Researcher: Which surface of the target does the binder cover?

Modeller: It covers a patch of helices and adjoining loops, mixing charged and hydrophobic side chains, on a carboxymuconolactone decarboxylase family protein from Alphaproteobacteria. All structures and binding outcomes here are computed predictions, not observations.

Researcher: The target sequence is: MARYREITLAEMTPDQRRVHDLIVAGRRGRFGGPFQLLIRAPEICEHAAKLGEHLRWGTSLPDRLSELAIVTTAQFWRAQYEWYAHAPLAEKAGVPAAAIEAIRRGDTPSFELKDEALVYRVCTDLFKTRRLSDTTFNEAVTTLGETGLTEVIAIIGYYTLIGNILNVFRVAVPEGTTPPFPE

The starting binder, an antibody Fv, is: VH: QVQLVQSGAEVKKPGASVKVSCKASGYTFTDYRINWVRQATGQGLEWMGWMAIELGVTGYAQKFQGRVTMTRNTSISTAYMELSSLRSEDTAVYYCAREKLPTRNDDDFRMDVWGQGTTVTVSS VL: QSVLTQPPSVSAAPGQKVTISCSGSSSLMNDNDVYWYQQLPGTAPKLLIYSNSNRPSGIPDRFSGSKSGTSATLGITGLQTGDEADYYCGTVGGLLVVTTVFGGGTKLTVL

Here is the predicted structure of the unmutated complex.
């Protein structure tokens, strides 16, 4: 099923080991997931690790909005492992459980909070139309600021990259876990 | 019972080094980080750094870069913190604290078990 | 000074409620959970609250935590003389090499 073998520490080149140790020292605290694949290209892996750490823990956005954008992106790509990793974080961050489940199913979620509804719309409009209307753009700048909107867009793009890596190499959810999406 | 037991009090002269030990019991030592935190008399908590025990990866506070070295001996479940070029300002109680490692689904960095503390006095 | 700001002291009578605030920059507070530690006189710190509002086993429910925006709050109800201690908030900081940031501490006096 999977199209990769995990690279062990003993097999790592010096550059791979340096990037591995950098990831362990960072906010993730461990090496795994998409980085098992990305480590095949250690310079790309290093840049992806640094950017992803900033997008997770260095933005102006509350985790609630960041994780909402991440799970919406994961559903669009049907990225099994990406959803598995981030759906619990979205719930912990305060995204309503009913909204998370609606997103998983491909249904339109209901949001009481305007900022959640906006972030969801930015994600889905980009995926559906490859653009934002003037109305949605202006609302996004008013709600998030230019910095916050830029950060949401960067999250969508970054987790598209991660989702593609996971899907191409067929990274599965752990044994005994129900895959969130149909194959 | 999970516990961290530290080495005894030290008296040092300026310019010397001190090495404090922290022996863990009651859990799998290599599954956690060990943090070092100090506290001067009447002052707040000051974080010095951590070590991820299994891999030996460390992170030091910028203030202590170049003066602090954290090591471990996994065969006796013991972490060490060495502080060199001691000054009177380094007089403090030094604590070790166990920190849960994040998981894929959880980025919790709680320091849930603390050692009893080691008093280090730096005087001429 | 500390990047997490706490009042230096608070006081209240036995049986009353007290709150202790902890505030920081939006970049620190928006992306990170807040932890609370109790330090009784002459003892090591003890974890009181983790992940903004969760209590470890053995911590009574009269201790509570919350976080809103750039501010976190520790609440203590039914105050007891044994609650007289220093209280520290903490959070995770730094990127690429994770760090821990503590507040300056709040001395609680029970009168």
């Amino acid at each position: 099923m999977a199209r990769y073998r995990e690279i062990t520490l003993a097999e790592m080149t010096p550059d791979q080991r340096r990037v591995h140790d950098l990831i362990v020292a960072g906010r993730r605290g461990r090496f795994g997931g998409p980085f098992q694949l990305l480590i095949r290209a250690p310079e790309i892996c290093e840049h992806a690790a640094k950017l992803g750490e900033h997008l997770r823990w260095g933005t102006s956005l509350p985790d609630r909005l960041s994780e909402l954008a991440i799970v919406t992106t994961a559903q669009f790509w049907r990225a099994q492992y990406e959803w598995y990793a981030h759906a619990p974080l979205a719930e912990k961050a305060g995204v309503p459980a009913a909204a998370i489940e609606a997103i998983r199913r491909g249904d339109t979620p209901s949001f009481e909070l305007k900022d959640e509804a906006l972030v969801y719309r930015v994600c889905t409009d980009l995926f559906k139309t490859r653009r934002l209307s003037d109305t949605t753009f202006n609302e996004a700048v008013t709600t998030l600021g230019e910095t916050g909107l830029t950060e949401v867009i960067a999250i969508i793009g970054y987790y598209t990259l991660i989702g593609n890596i996971l899907n191409v190499f067929r990274v599965a959810v752990p044994e005994g876990t129900t895959p969130p999406f149909p194959e | 019972q999970v516990q961290l037991v530290q080495s005894g009090a030290e008296v040092k002269k300026p310019g010397a080094s001190v090495k404090v030990s922290c022996k863990a019991s009651g859990y799998t030592f290599t599954d956690y980080r060990i943090n070092w935190v100090r506290q001067a008399t009447g002052q707040g908590l000051e974080w010095m750094g951590w070590m991820a025990i299994e891999l030996g990866v460390t992170g030091y506070a910028q203030k202590f870069q170049g003066r602090v070295t954290m090591t471990r001996n996994t065969s006796i479940s013991t972490a060490y913190m060495e502080l060199s070029s001691l000054r009177s300002e380094d007089t403090a109680v030094y604590y070790c604290a166990r920190e849960k490692l994040p998981t894929r689904n959880d980025d919790d960095f709680r320091m849930d078990v603390w050692g009893q503390g080691t008093t280090v006095t730096v005087s001429s | 000074q500390s990047v997490l700001t706490q009042p230096p002291s608070v006081s209240a009578a036995p049986g009353q409620k007290v709150t202790i605030s902890c505030s920081g920059s939006s970049s620190l507070m928006n992306d990170n959970d807040v932890y609370w530690y109790q330090q009784l006189p002459g003892t090591a710190p003890k974890l009181l609250i983790y992940s903004n509002s969760n209590r470890p086993s053995g911590i009574p429910d009269r201790f509570s935590g919350s976080k809103s925006g750039t501010s976190a709050t520790l609440g203590i109800t039914g105050l007891q003389t044994g609650d007289e201690a220093d209280y520290y908030c903490g959070t995770v900081g730094g990127l690429l090499v994770v760090t821990t940031v503590f507040g300056g501490g709040t001395k609680l006096t029970v009168l």

Modeller: H: and L: mark the binder's heavy and light chains, and residues without a prefix are the target's. Numbering runs sequentially along each chain.

Researcher: Take H:L55Y in CDR-H2. The start has no reliable pose, so the leucine's contacts are unknown. How does this mutant stack up against it?

Modeller: Far ahead in predicted binding, and it becomes the current lead. The tyrosine rests against L9, H20 and V24, while its backbone hydrogen-bonds to R17. The broad ring probably covers this helical patch better than leucine can.

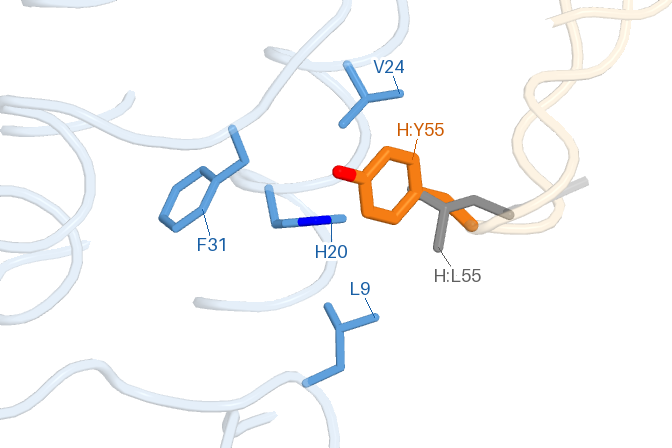
H:L55Y is shown near L9, H20, V24 and F31, with the old side chain gray, the new one orange and target residues blue. The close-ups each come from a single predicted structure, whose polar contacts are dashed; the text counts only contacts that most of the models share.

Researcher: In CDR-L3, L:L96 lies against K50. Is L:L96K affinity-enhancing, affinity-reducing or neutral?

Modeller: Neutral, as modelled. The lysine only grazes L22, A25, G26 and E53, and H:R104 loses its hydrogen bond to Y84. The added charge seems to find no firm partner.

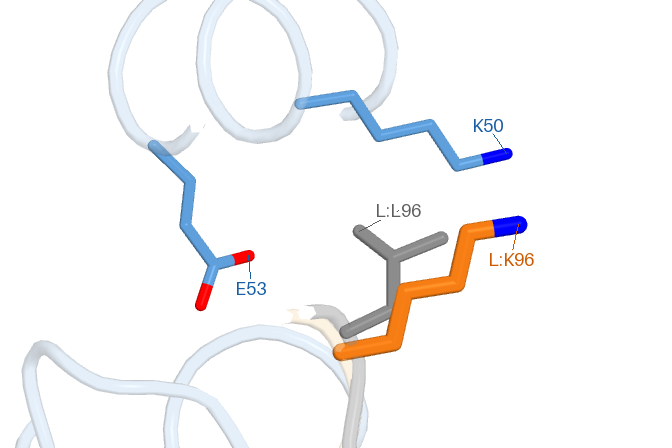
L:L96K is shown with K50 and E53.

Researcher: L:D33 in CDR-L1 forms a salt bridge with K92. Would L:D33G compromise the binder's hold?

Modeller: Unlikely; the predicted hold stays about the same. Glycine makes no lasting contact, and the bond from H:R104 to Y84 goes. However, L:D31 now meets P62 and D63 and hydrogen-bonds to the D63 backbone, which may compensate.

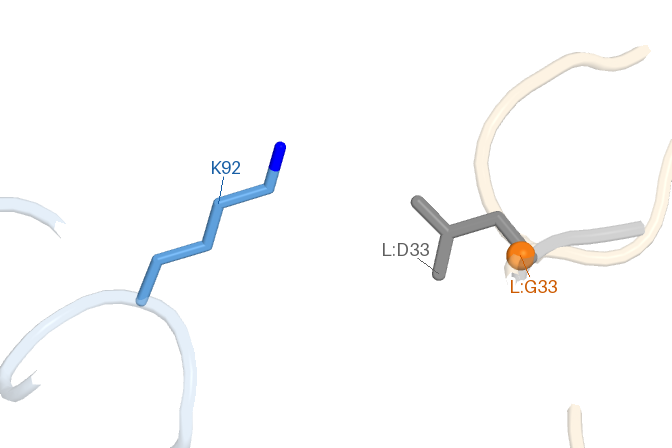
L:D33G is shown with K92.

Researcher: H:D106 in CDR-H3 just brushes K92. How does H:D106N compare with the current lead?

Modeller: Roughly level in predicted binding. Asparagine has no stable contact, and packing on L9, P88 and R27 slips elsewhere. The negative charge here appears to contribute little.

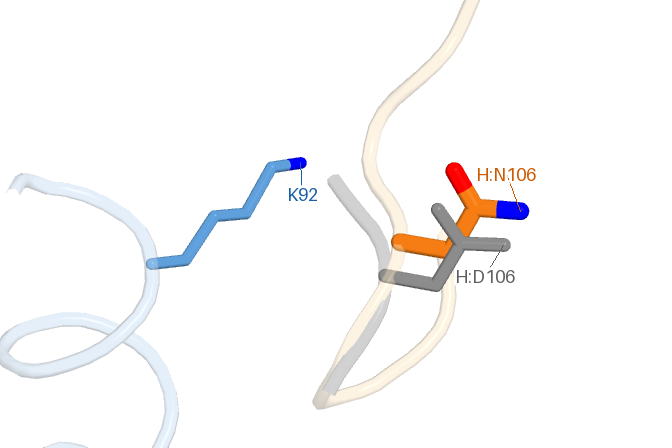
H:D106N is shown with K92.

Researcher: Back at L:L96, which leans on K50, how would you classify L:L96I?

Modeller: Neutral for computed affinity. Isoleucine keeps the K50 contact, the L:G94 backbone gains a hydrogen bond to R27, and H:Y55 leaves L9. The similar hydrophobic side chains probably do much the same job.

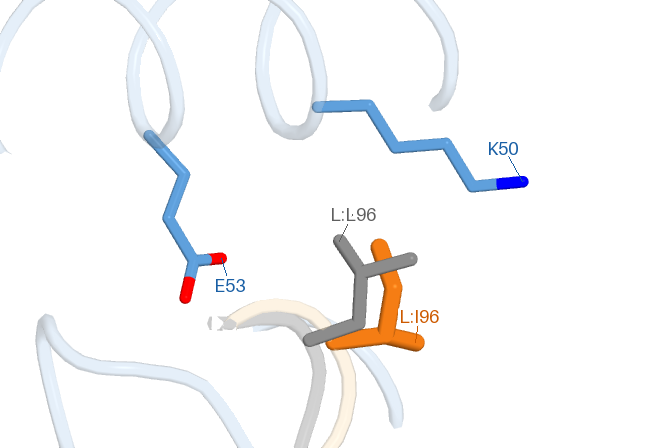
L:L96I is shown with K50 and E53.

Researcher: L:D31 in CDR-L1 sits near D63, another negative charge. Would L:D31I loosen the hold?

Modeller: Probably not; the modelled hold is about the same. Isoleucine skims R27 and W57, and H:Y55 reaches R30, while packing on L9, A25 and P88 is lost. Any relief from repulsion may be offset by those losses.

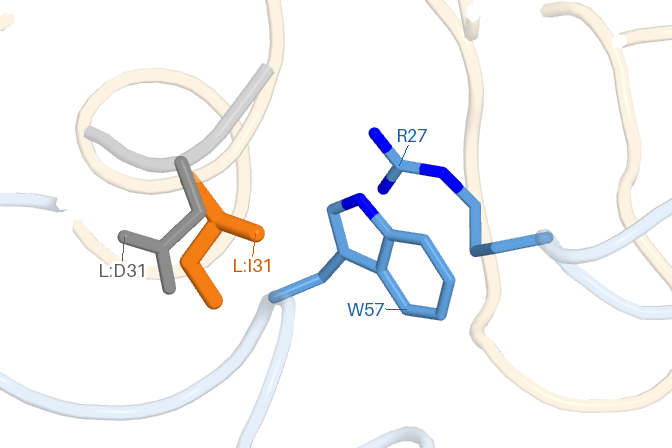
L:D31I is shown with R27 and W57, the old binder overlaid on the new pose.

Researcher: The backbone of H:P102 in CDR-H3 hydrogen-bonds to R30. Where does H:P102W stand against the current lead?

Modeller: Behind it in predicted binding. Tryptophan contacts L89 instead of R30. H:R104 takes over P88 from H:N105, and H:Y55 loses L9. Proline's rigid ring may hold the loop in a shape that presents its backbone to R30.

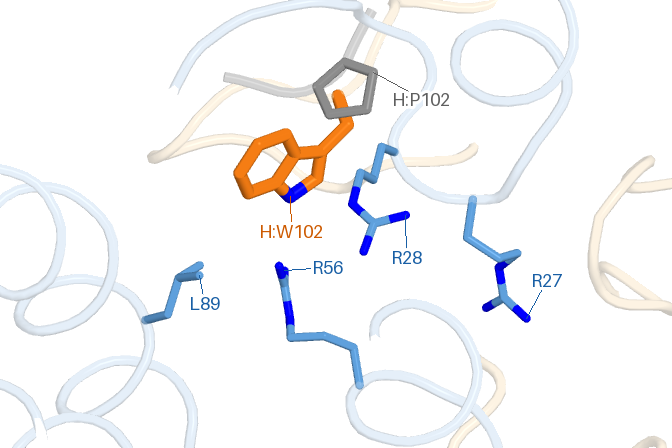
H:P102W is shown with R27, R28, R56 and L89.

Researcher: H:R33 in CDR-H1 donates a hydrogen bond to the V24 backbone. Does H:R33L enhance affinity, reduce it or leave it alone?

Modeller: It is predicted to reduce it sharply. The mutant cannot be placed reliably on the target, so its contacts are unknown. Leucine lacks arginine's reach, charge and hydrogen-bonding groups, any of which could matter.

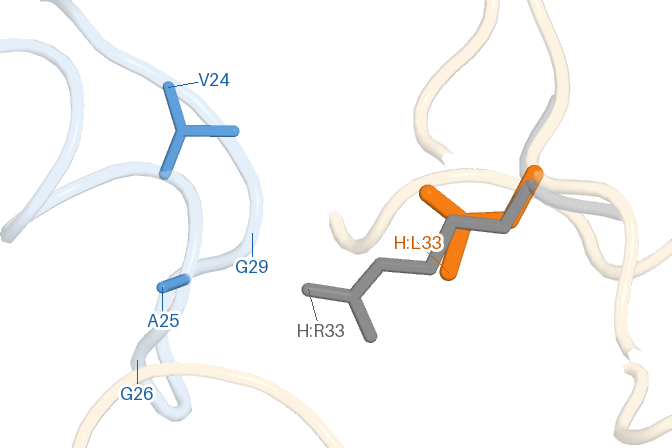
H:R33L is overlaid on the earlier design's pose, with V24, A25, G26 and G29.

Researcher: Would H:R33P, replacing that same partner of V24, compromise the hold?

Modeller: Yes, the predicted loss is large, and again no dependable pose emerges. Proline may strain the backbone, but since leucine also fares badly, the missing arginine is the simpler explanation.

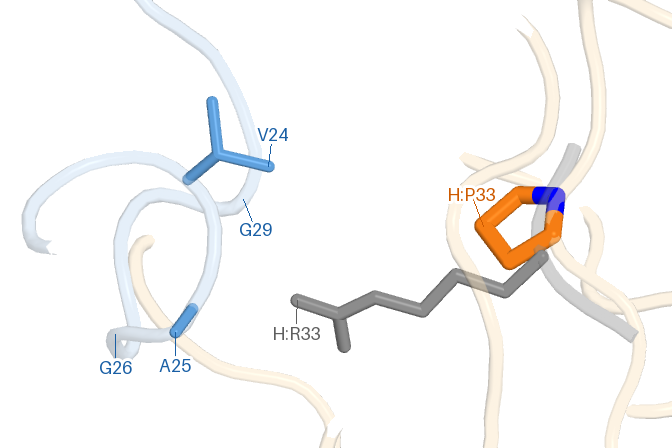
H:R33P is overlaid on the earlier design's pose, with V24, A25, G26 and G29.

Researcher: L:S51 in CDR-L2 makes glancing contact with K92. How does L:S51Y stack up?

Modeller: Roughly level, by prediction. Tyrosine also only grazes K92. H:P102 picks up G29, while contacts with L9, A85 and R27 drop away. The position seems too peripheral for a larger ring to help.

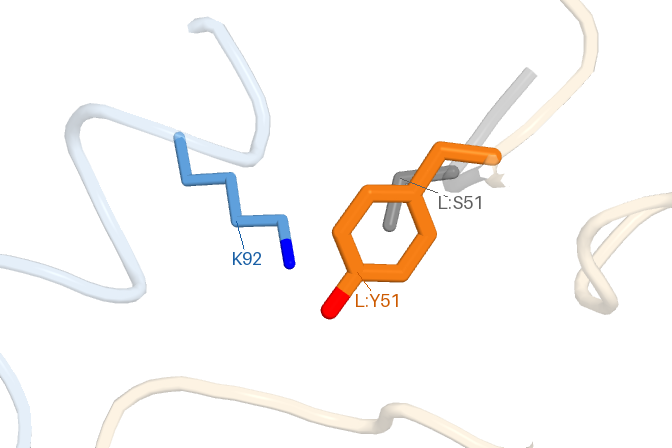
L:S51Y is shown with K92.

Researcher: L:L95 in CDR-L3 nestles against E53 and W57. Which class does L:L95M fall into?

Modeller: Neutral for expected affinity. Methionine keeps the same partners, and the L:G94 backbone gains a hydrogen bond to R27. Either hydrophobic side chain apparently suits the surface of W57.

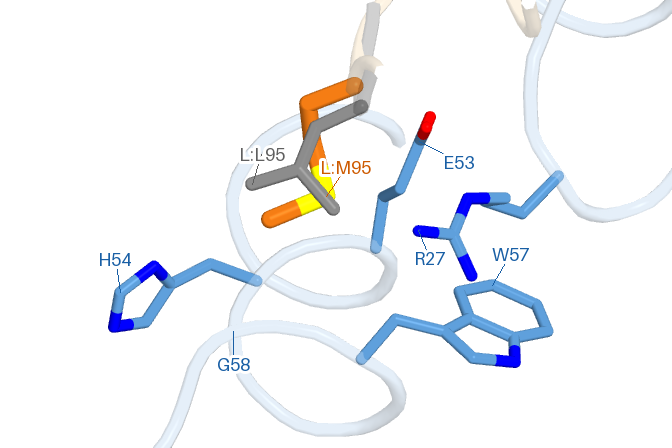
L:L95M is shown with R27, E53, H54, W57 and G58.

Researcher: H:F109 in CDR-H3 rests on R27. Would H:F109E weaken the hold?

Modeller: Unlikely; the computed hold hardly moves. Glutamate finds no consistent partner, H:Y55 loses L9, and H:R33 loses its bond to V24. In possible compensation, the backbones of H:L101 and L:G94 hydrogen-bond to R30 and R27 respectively, and L:L95 meets R27. This also suggests that H:R33 offers more than its V24 bond.

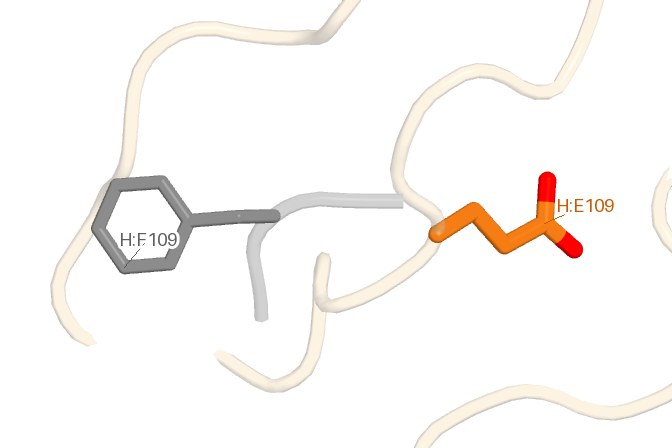
H:F109E is shown with the old binder overlaid on the new pose and no target residue near enough to draw.

Researcher: L:L96G removes the side chain that lies against K50. How does it compare with the current lead?

Modeller: Ahead in predicted binding, so the current lead becomes H:L55Y+L:L96G. The glycine backbone hydrogen-bonds to E53. Since lysine and isoleucine are level with leucine, the gain plausibly comes from glycine's small size or flexibility letting the main chain approach.

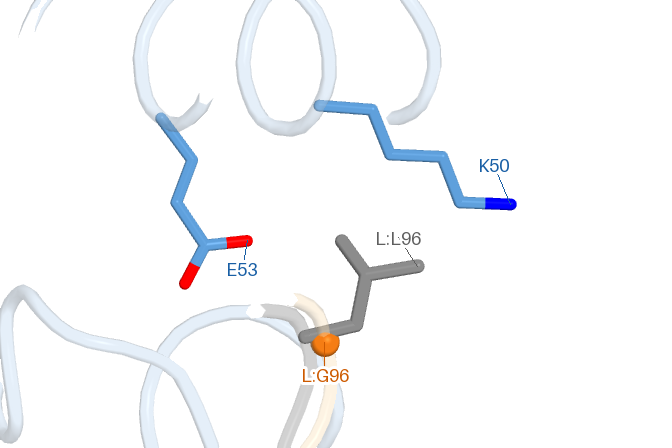
L:L96G is shown with K50 and E53.

Researcher: H:R104 in CDR-H3 hydrogen-bonds to the Y84 backbone and lies along Y84 and P88. How would you classify H:R104P?

Modeller: Affinity-enhancing in the prediction, and the change joins the current lead. Proline sits against Y81 and H:N105 gains A85, although H:D106 loses a salt bridge it has with K92 in the preceding lead. Proline may steady the loop while offering a compact nonpolar face to the aromatic ring.

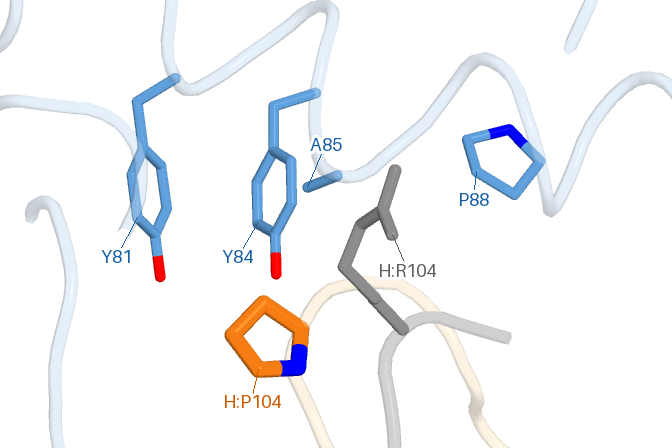
H:R104P is shown with Y81, Y84, A85 and P88.

Researcher: L:D31 now touches W57 and remains close to the like-charged D63. Would L:D31K compromise the hold?

Modeller: Unlikely; the hold is predicted to tighten, and this change is kept too. Lysine forms a salt bridge with D63, lies along W57 and T59, and hydrogen-bonds to T59 and the L61 backbone. Its own backbone bonds to R27. Isoleucine's neutral result on an earlier lead suggests that supplying a complementary partner matters more than merely removing the acid.

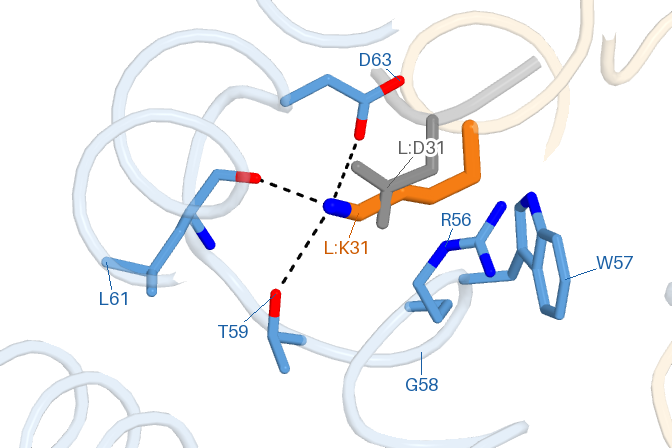
L:D31K is shown with R56, W57, G58, T59, L61 and D63.

Researcher: Which design is best overall?

Modeller: H:L55Y+H:R104P+L:D31K+L:L96G, which has a confidently modelled interface and far better predicted binding than the start. Its sequence is: VH: QVQLVQSGAEVKKPGASVKVSCKASGYTFTDYRINWVRQATGQGLEWMGWMAIEYGVTGYAQKFQGRVTMTRNTSISTAYMELSSLRSEDTAVYYCAREKLPTPNDDDFRMDVWGQGTTVTVSS VL: QSVLTQPPSVSAAPGQKVTISCSGSSSLMNKNDVYWYQQLPGTAPKLLIYSNSNRPSGIPDRFSGSKSGTSATLGITGLQTGDEADYYCGTVGGLGVVTTVFGGGTKLTVL

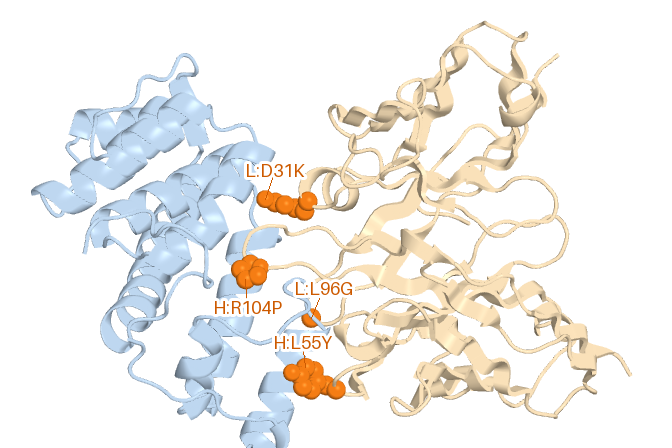
The whole final complex shows the target in pale blue, the binder in pale orange and side chains that differ from the start as orange spheres.

Researcher: What does this target want from a binder?

Modeller: The predictions favor an aromatic ring at H:55 against H20 and V24, and a long, positive side chain at L:31 facing D63. They also favor residues that shape loops: glycine at L:96 beside E53, and prolines at H:102 and H:104 against R30 and Y81.

Around these, the modelled interface rests on hydrophobic side chains, with H:W50 on A25, H:V57 on V24, L:V98 on G26 and R27, and leucine or methionine at L:95 on W57. Polar H:N105 bonds to Y84, while acidic H:D107 and L:D33 pair with K92. Of those supporting positions, only L:95 and L:33 are varied, and both tolerate the change, as do H:106, H:109 and L:51.

The predictions argue against tryptophan at H:102, an acid facing D63 where lysine could sit, and especially leucine or proline at H:33. They favor keeping arginine there, even though the final contacts do not explain its importance.